# A nanobody against a nitrogen regulatory protein P-II, mutation by mutation

The target was the nitrogen regulatory protein P-II from Treponema, possibly a single domain of it. P-II proteins help bacteria coordinate their nitrogen metabolism.

Target sequence: MFRAEIIANNSVQDDIIEVLEENIPGILYTIQPLAHGRGGNDYKLGSGTWPETNFILVSYIDDEDKDSVRAIIAAVKKRFPDEGIKLFFVRAED

The binder was a nanobody, a single antibody domain that meets its target mainly through three loops, CDR1 to CDR3. Its residues are numbered sequentially along the chain shown.

Starting binder sequence: DVQLQESGGGLVQAGGSLRLSCAASGSIDDFLIMGWWRQAPGKEREFVARIIIGGGTYLADSVKGRFTISIDSAENTLALQMNRLKPEDTAVYYCFALFDRSYWGQGTQVTVSS

Structure prediction before any mutation:
Amino acid sequence: MFRAEIIANNSVQDDIIEVLEENIPGILYTIQPLAHGRGGNDYKLGSGTWPETNFILVSYIDDEDKDSVRAIIAAVKKRFPDEGIKLFFVRAED
Amino acid sequence: DVQLQESGGGLVQAGGSLRLSCAASGSIDDFLIMGWWRQAPGKEREFVARIIIGGGTYLADSVKGRFTISIDSAENTLALQMNRLKPEDTAVYYCFALFDRSYWGQGTQVTVSS
């Protein structure tokens, strides 16, 4: 089992969820919808100067879905090449 | 833009076989995932099989041991070999591909008579 963790700008949240649900039917996830952070050349602080924010999506997936999640994020990156979209996998047990 | 066209659907008796093909515009080697979904009348669309380009294959439990998914790179096609067909396999079968988003074919009807 893996925990998939996706960190990205809220502007692409719906696009990520759409591709996940289309390609992994019944995928379960939890979203922390407001996160602040520092990216390469900018900040996402939810402020007047830096109004953008991130979200964190966490999904516990079977080992066989790991490569599908990687492919899904690669697809979203093709549509939004300038967006910082981060994907991490952590090995997990329930 | 990606265009997908299915072929090979038809009427077959239970226990029989069919082979579906999906032709893609552009090179299949550029895709990330290809696969098959199906929809029976009055039911939601159901996952059948997928192949990760350069990776492994995955089949739904209801078709494991009976269906095989494959890519013919020379013909630039995705195939679904369906063996030991059952009336429950009756559905419209859709090819799909993931490149920058999901793309779907128009569907091909498969009817399995008892």

The site on the target was mostly helical. One stretch ran from V19 to N23, with I24 and P25 in the adjoining loop; another ran from E64 to R79. The surface was mixed: acidic at E22, E64, D65 and D67, small and nonpolar around A71, I72, A74 and A75, and basic at K78 and R79. In the starting binder, L32 and I33 of CDR1 lay over the alanine-rich helix, R50 of CDR2 paired with D65, and L98 to S102 of CDR3 spanned both stretches.

Structures and effects alike were computed, not measured: each verdict comes from comparing how well a model rated the predicted interfaces. Each mutant was compared with the incumbent, the best design so far, and replaced it only by scoring above it.

## L to E at position 32

This CDR1 mutant scored above the starting binder and became the incumbent. L32 had rested against the target's A71, A74, A75 and K78. E32 kept all four contacts and added a salt bridge to K78. The likely reason is charge: an acid suits a lysine better than leucine does.

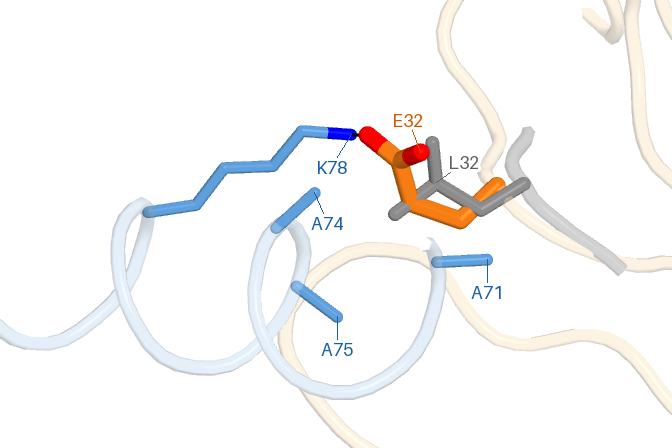
Binder mutation L to E at position 32 beside target residues A71, A74, A75 and K78; old side chain gray, new one orange, target residues blue. Dashes in these pictures mark polar contacts in a single prediction; the description keeps to bonds found in a majority of the models.

## L to I at position 98

The mutant was disfavored by the calculation, so the incumbent stood. In CDR3, L98 had nestled against the target's V19, I72 and A75; I98 touched N23 instead. Isoleucine is just as greasy, but its different shape probably cost it the nonpolar contacts.

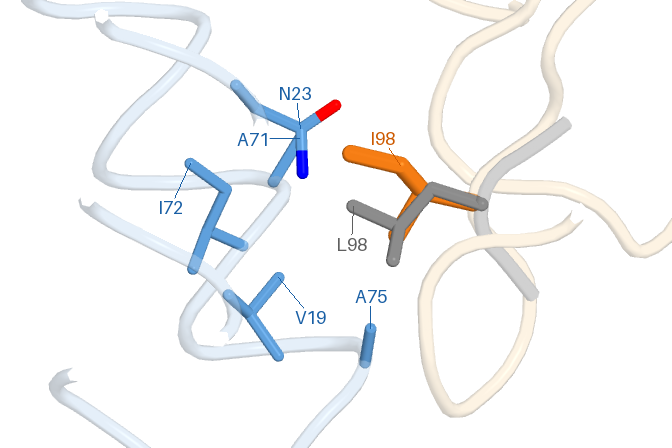
Binder mutation L to I at position 98, with target residues V19, N23, A71, I72 and A75.

## F to E at position 99, with S to K at position 102

This double mutant scored far below the incumbent, which was kept. F99 had lain against the target's K78, whereas E99 made only marginal contact there and formed no salt bridge. K102 did form salt bridges, to E18 and E22, where S102 had hydrogen-bonded to E22 and N23. Losing the aromatic contact may have outweighed the new charge pairs, but the two mutations were not separated.

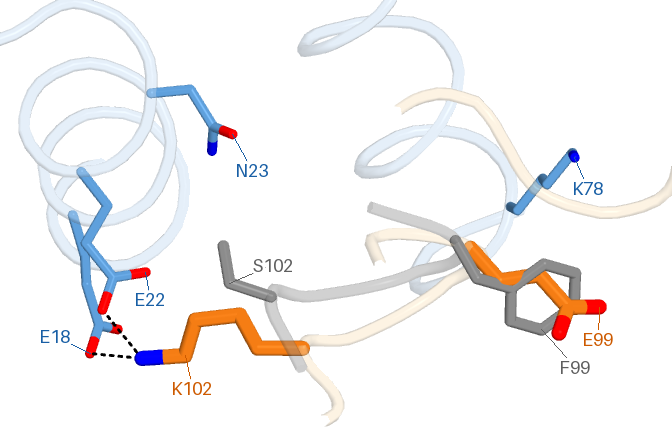
Binder mutations F to E at position 99 and S to K at position 102, with target residues E18, E22, N23 and K78.

## L to N at position 98, with F to Y at position 99

By the model, this pair was much less likely to bind, and it was not carried forward. N98 made only glancing contact with the target's V19, N23 and A75, while Y99 still lay against K78. Polar asparagine probably suited the nonpolar pocket poorly, though the result belongs to the pair.

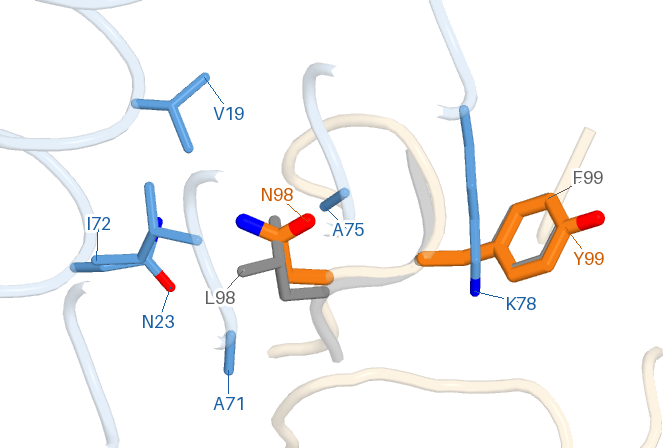
Binder mutations L to N at position 98 and F to Y at position 99, with target residues V19, N23, A71, I72, A75 and K78.

## I to T at position 52, with G to S at position 56

These two CDR2 mutations were together computed to be favorable, and the double mutant became the incumbent. T52 touched the target's D67 and S68, where I52 had touched D67. G56 had made no steady contact; S56 hydrogen-bonded to D67 and lay against it. Serine's polar side chain plausibly suited the acid, but credit cannot be divided between the mutations.

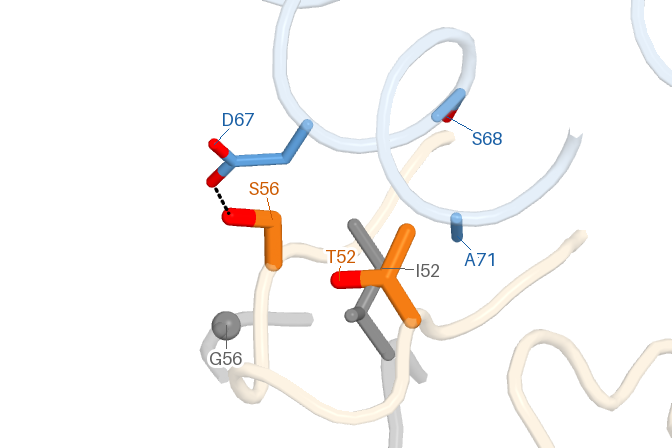
Binder mutations I to T at position 52 and G to S at position 56, with target residues D67, S68 and A71.

## F to W at position 96

The modelled interaction became much weaker, and the incumbent stayed. F96, in CDR3, had rested against the target's E22 and N23; W96 kept only N23. Tryptophan's larger ring system may have fitted poorly in the space phenylalanine had filled.

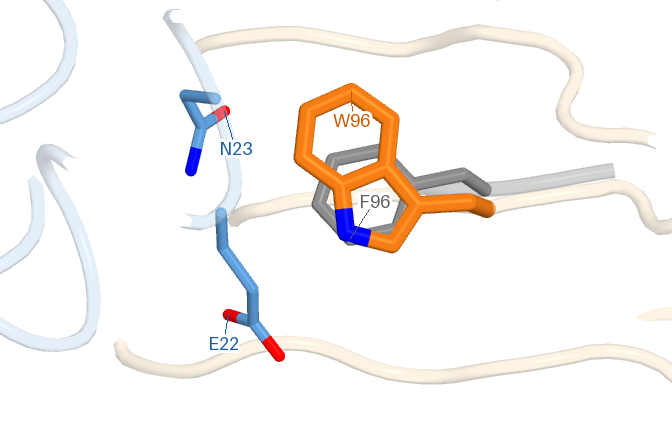
Binder mutation F to W at position 96, with target residues E22 and N23.

## L to M at position 98, with R to L at position 101

This CDR3 pair was strongly disfavored by the calculation and was dropped. M98 held on to the target's V19 and A75 but lost I72. R101 had placed its positive charge near that of R79, and L101 removed this clash of like charges while touching R79. That should have helped on charge grounds alone, so the contacts do not fully explain so large a drop.

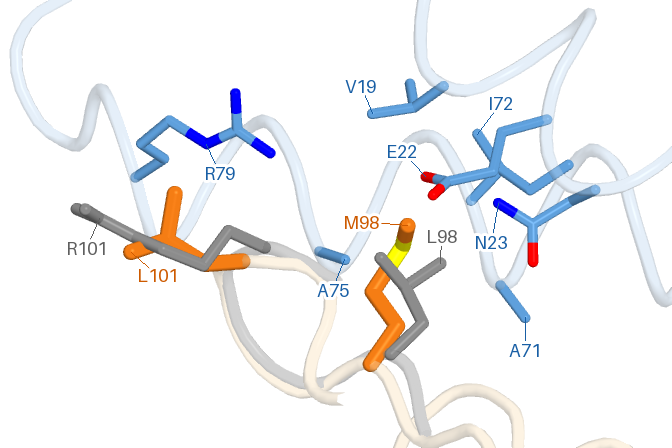
Binder mutations L to M at position 98 and R to L at position 101, with target residues V19, E22, N23, A71, I72, A75 and R79.

## R to G at position 50, with Y to L at position 58

The double mutant scored far below the incumbent, which remained in place. R50 had formed a salt bridge with the target's D65 and hydrogen bonds to S68 and the backbone of N23; Y58 had rested against E64. The mutant's placement was too uncertain to read contacts from. Glycine has no side chain to replace arginine's charge, a probable part of the loss.

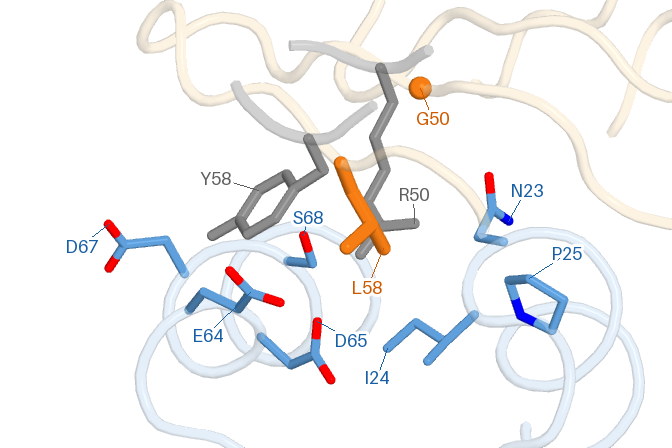
Binder mutations R to G at position 50 and Y to L at position 58, with target residues N23, I24, P25, E64, D65, D67 and S68.

## I to H at position 33, with L to W at position 98

Together these mutations were computed to be very unfavorable, and neither was retained. I33 had touched the target's N23, A71 and I72, and L98 had touched V19, I72 and A75. The model again gave no dependable placement, so there are no new contacts to compare. Bulky tryptophan may have been too large for leucine's place.

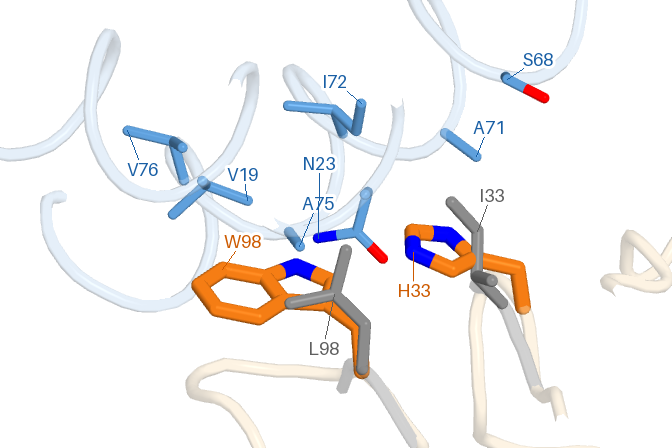
Binder mutations I to H at position 33 and L to W at position 98, laid onto the earlier design's pose, with target residues V19, N23, S68, A71, I72, A75 and V76.

## R to S at position 50, with D to Q at position 100

This mutant was far less likely to bind, by the model, and the incumbent held. S50 made no steady contact, giving up the target's D65, S68 and N23. Q100 still lay against K78 and R79, as D100 had. Short, uncharged serine could not pair with D65, which probably mattered, although D100Q's share is unknown.

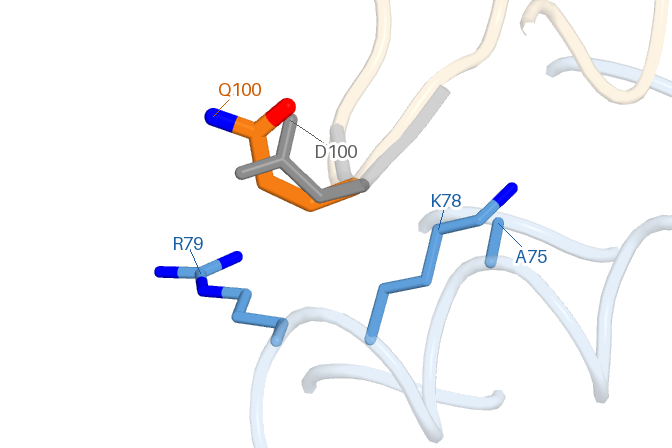
Binder mutation D to Q at position 100, with target residues A75, K78 and R79.

## E to W at position 32, with L to I at position 98

The calculation disfavored this pair heavily, and E32 and L98 stayed. E32 had bridged to the target's K78 and covered A71, A74 and A75, but the mutant had no reliable modelled placement. Tryptophan carries no charge to pair with K78, which may have contributed alongside the change at position 98.

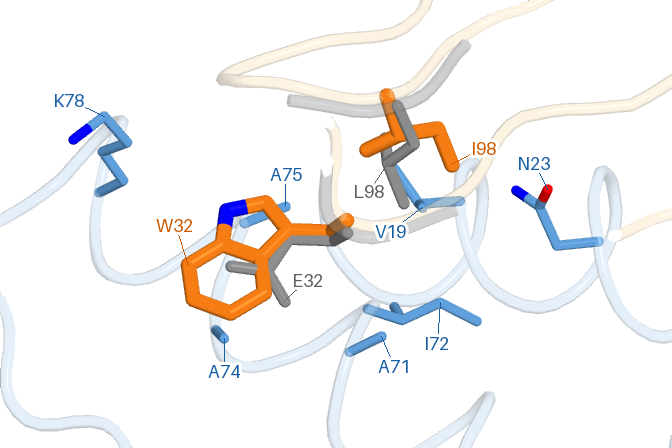
Binder mutations E to W at position 32 and L to I at position 98, with target residues V19, N23, A71, I72, A74, A75 and K78.

## T to V at position 52, with S to M at position 102

The double mutant scored above the incumbent and took its place. V52 kept T52's contacts with the target's D67 and S68. S102 had hydrogen-bonded to E22; M102 instead lay against E22 and N23, and W37 gained a hydrogen bond to the backbone of E22. Methionine's longer side chain could cover more surface than serine's, but the pair shares the credit.

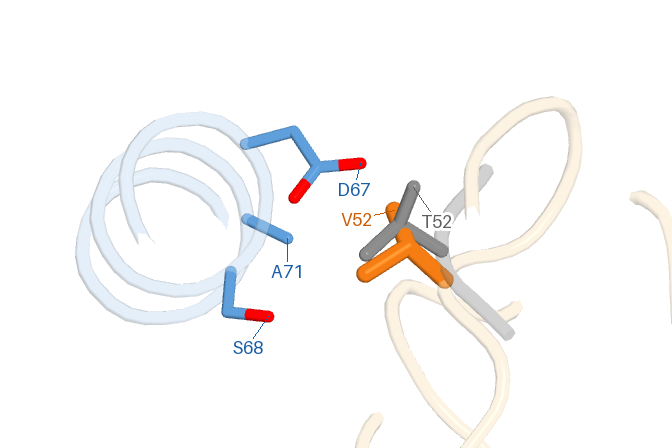
Binder mutation T to V at position 52, with target residues D67, S68 and A71.

## I to H at position 33, with R to K at position 101

The modelled interaction was much weaker, so the incumbent was unchanged. H33 gained a hydrogen bond to the target's N23 but lost A71, and K101 only grazed R79. Histidine's polarity probably made it a poorer partner for alanine, though K101 may also have contributed.

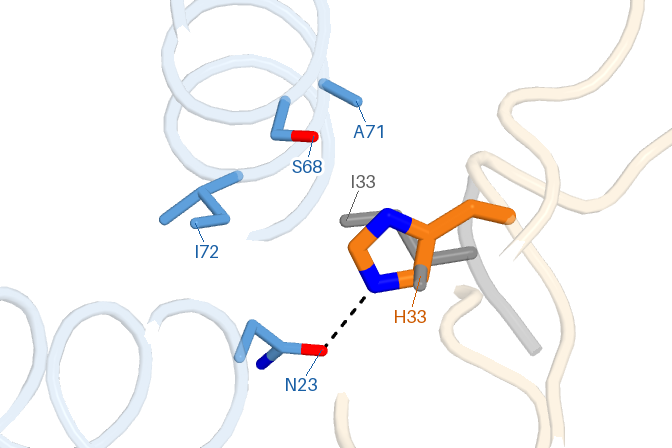
Binder mutation I to H at position 33, with target residues N23, S68, A71 and I72.

## D to R at position 29, with F to Y at position 99

This mutant scored about level with the incumbent, which was retained. Neither D29 nor R29 made steady contact with the target, and Y99 stayed against K78 just as F99 had. Keeping an aromatic ring there probably preserved the contact.

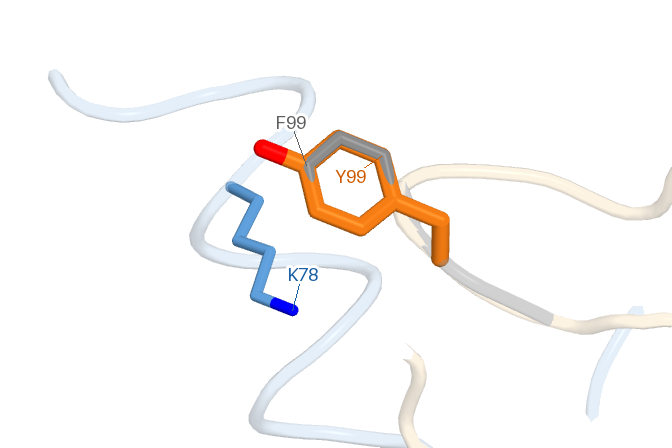
Binder mutation F to Y at position 99, with target residue K78.

## I to V at position 28, with F to Y at position 99

Again the score was essentially unchanged, and the incumbent stood. Position 28 made no steady contact before or after. Y99 still rested against the target's K78 and gained a backbone hydrogen bond to it, while D30 lost its own. That exchange may explain the even result.

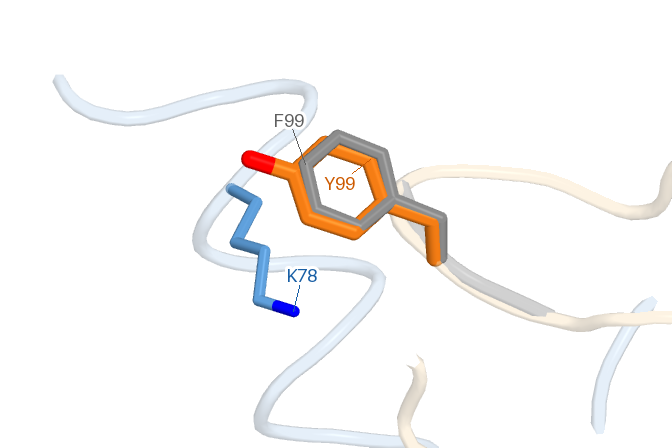
Binder mutation F to Y at position 99, here paired with I to V at position 28, with target residue K78.

## R to Y at position 50, with F to N at position 96

The pair was computed to be highly unfavorable and was rejected. Y50 kept a hydrogen bond to the target's S68 but lost D65 and the backbone of N23. N96 made no steady contact, where F96 had made only a slight one with N23. Tyrosine's lack of positive charge probably hurt beside D65, but F96N was not tested apart from it.

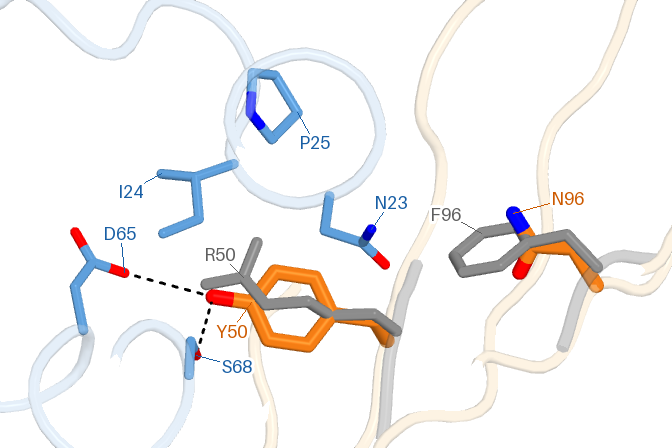
Binder mutations R to Y at position 50 and F to N at position 96, with target residues N23, I24, P25, D65 and S68.

## Y to G at position 58

This mutant scored about the same as the incumbent, so no replacement was made. Y58 had rested against the target's E64, and G58 made no steady contact. The lost contact evidently counted for little in the model.

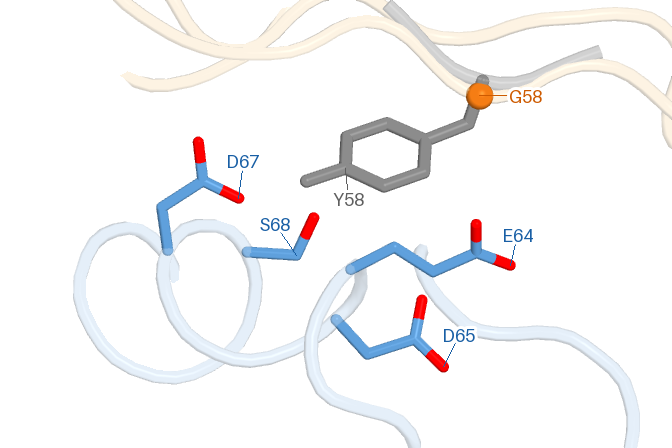
Binder mutation Y to G at position 58, with target residues E64, D65, D67 and S68.

## The best design

The overall best was the incumbent carrying E32, V52, S56 and M102. It scored far above the starting binder, with a confidently predicted interface, though whether it really binds is unknown.

Best binder sequence: DVQLQESGGGLVQAGGSLRLSCAASGSIDDFEIMGWWRQAPGKEREFVARIVIGGSTYLADSVKGRFTISIDSAENTLALQMNRLKPEDTAVYYCFALFDRMYWGQGTQVTVSS

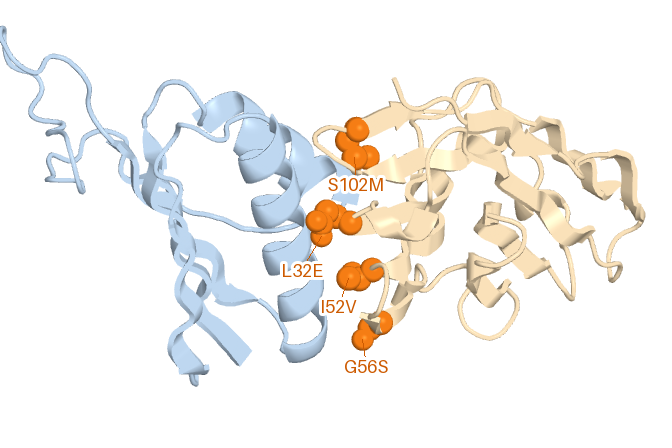
The whole complex, target pale blue and binder pale orange, with the side chains that differ from the starting binder shown as orange spheres.

## What this target wants from a binder

The predictions favored matching each patch of the surface. Near K78, they favored an acid at position 32 that also covered the neighboring alanines. Beside D65, they favored arginine at position 50: glycine, serine and tyrosine all came in far worse mutants, though always with a second mutation.

Against V19, I72 and A75, leucine at position 98 was the clearest preference. Isoleucine alone was worse, and asparagine, methionine and tryptophan all appeared in far worse pairs. Isoleucine at position 33 also looked preferable to histidine, which failed to score well in two different pairs. Phenylalanine at position 96 should not be enlarged to tryptophan, a swap that scored far worse alone.

At position 99, an aromatic side chain was favored near K78: tyrosine held level in two pairs, while glutamate fell in a far worse one. Around D67, serine at position 56 and either threonine or valine at position 52 belonged to improved designs, so polarity at 52 was not essential. Methionine at position 102 came with one of those gains, but its own share is unproven.

Some positions mattered less or remain unclear. Tyrosine at position 58 was dispensable, and the changes tried at 28 and 29 made little difference. The roles of D100 and R101 were never isolated. The broader lesson is that a new salt bridge or hydrogen bond did not guarantee a better prediction when established contacts were lost.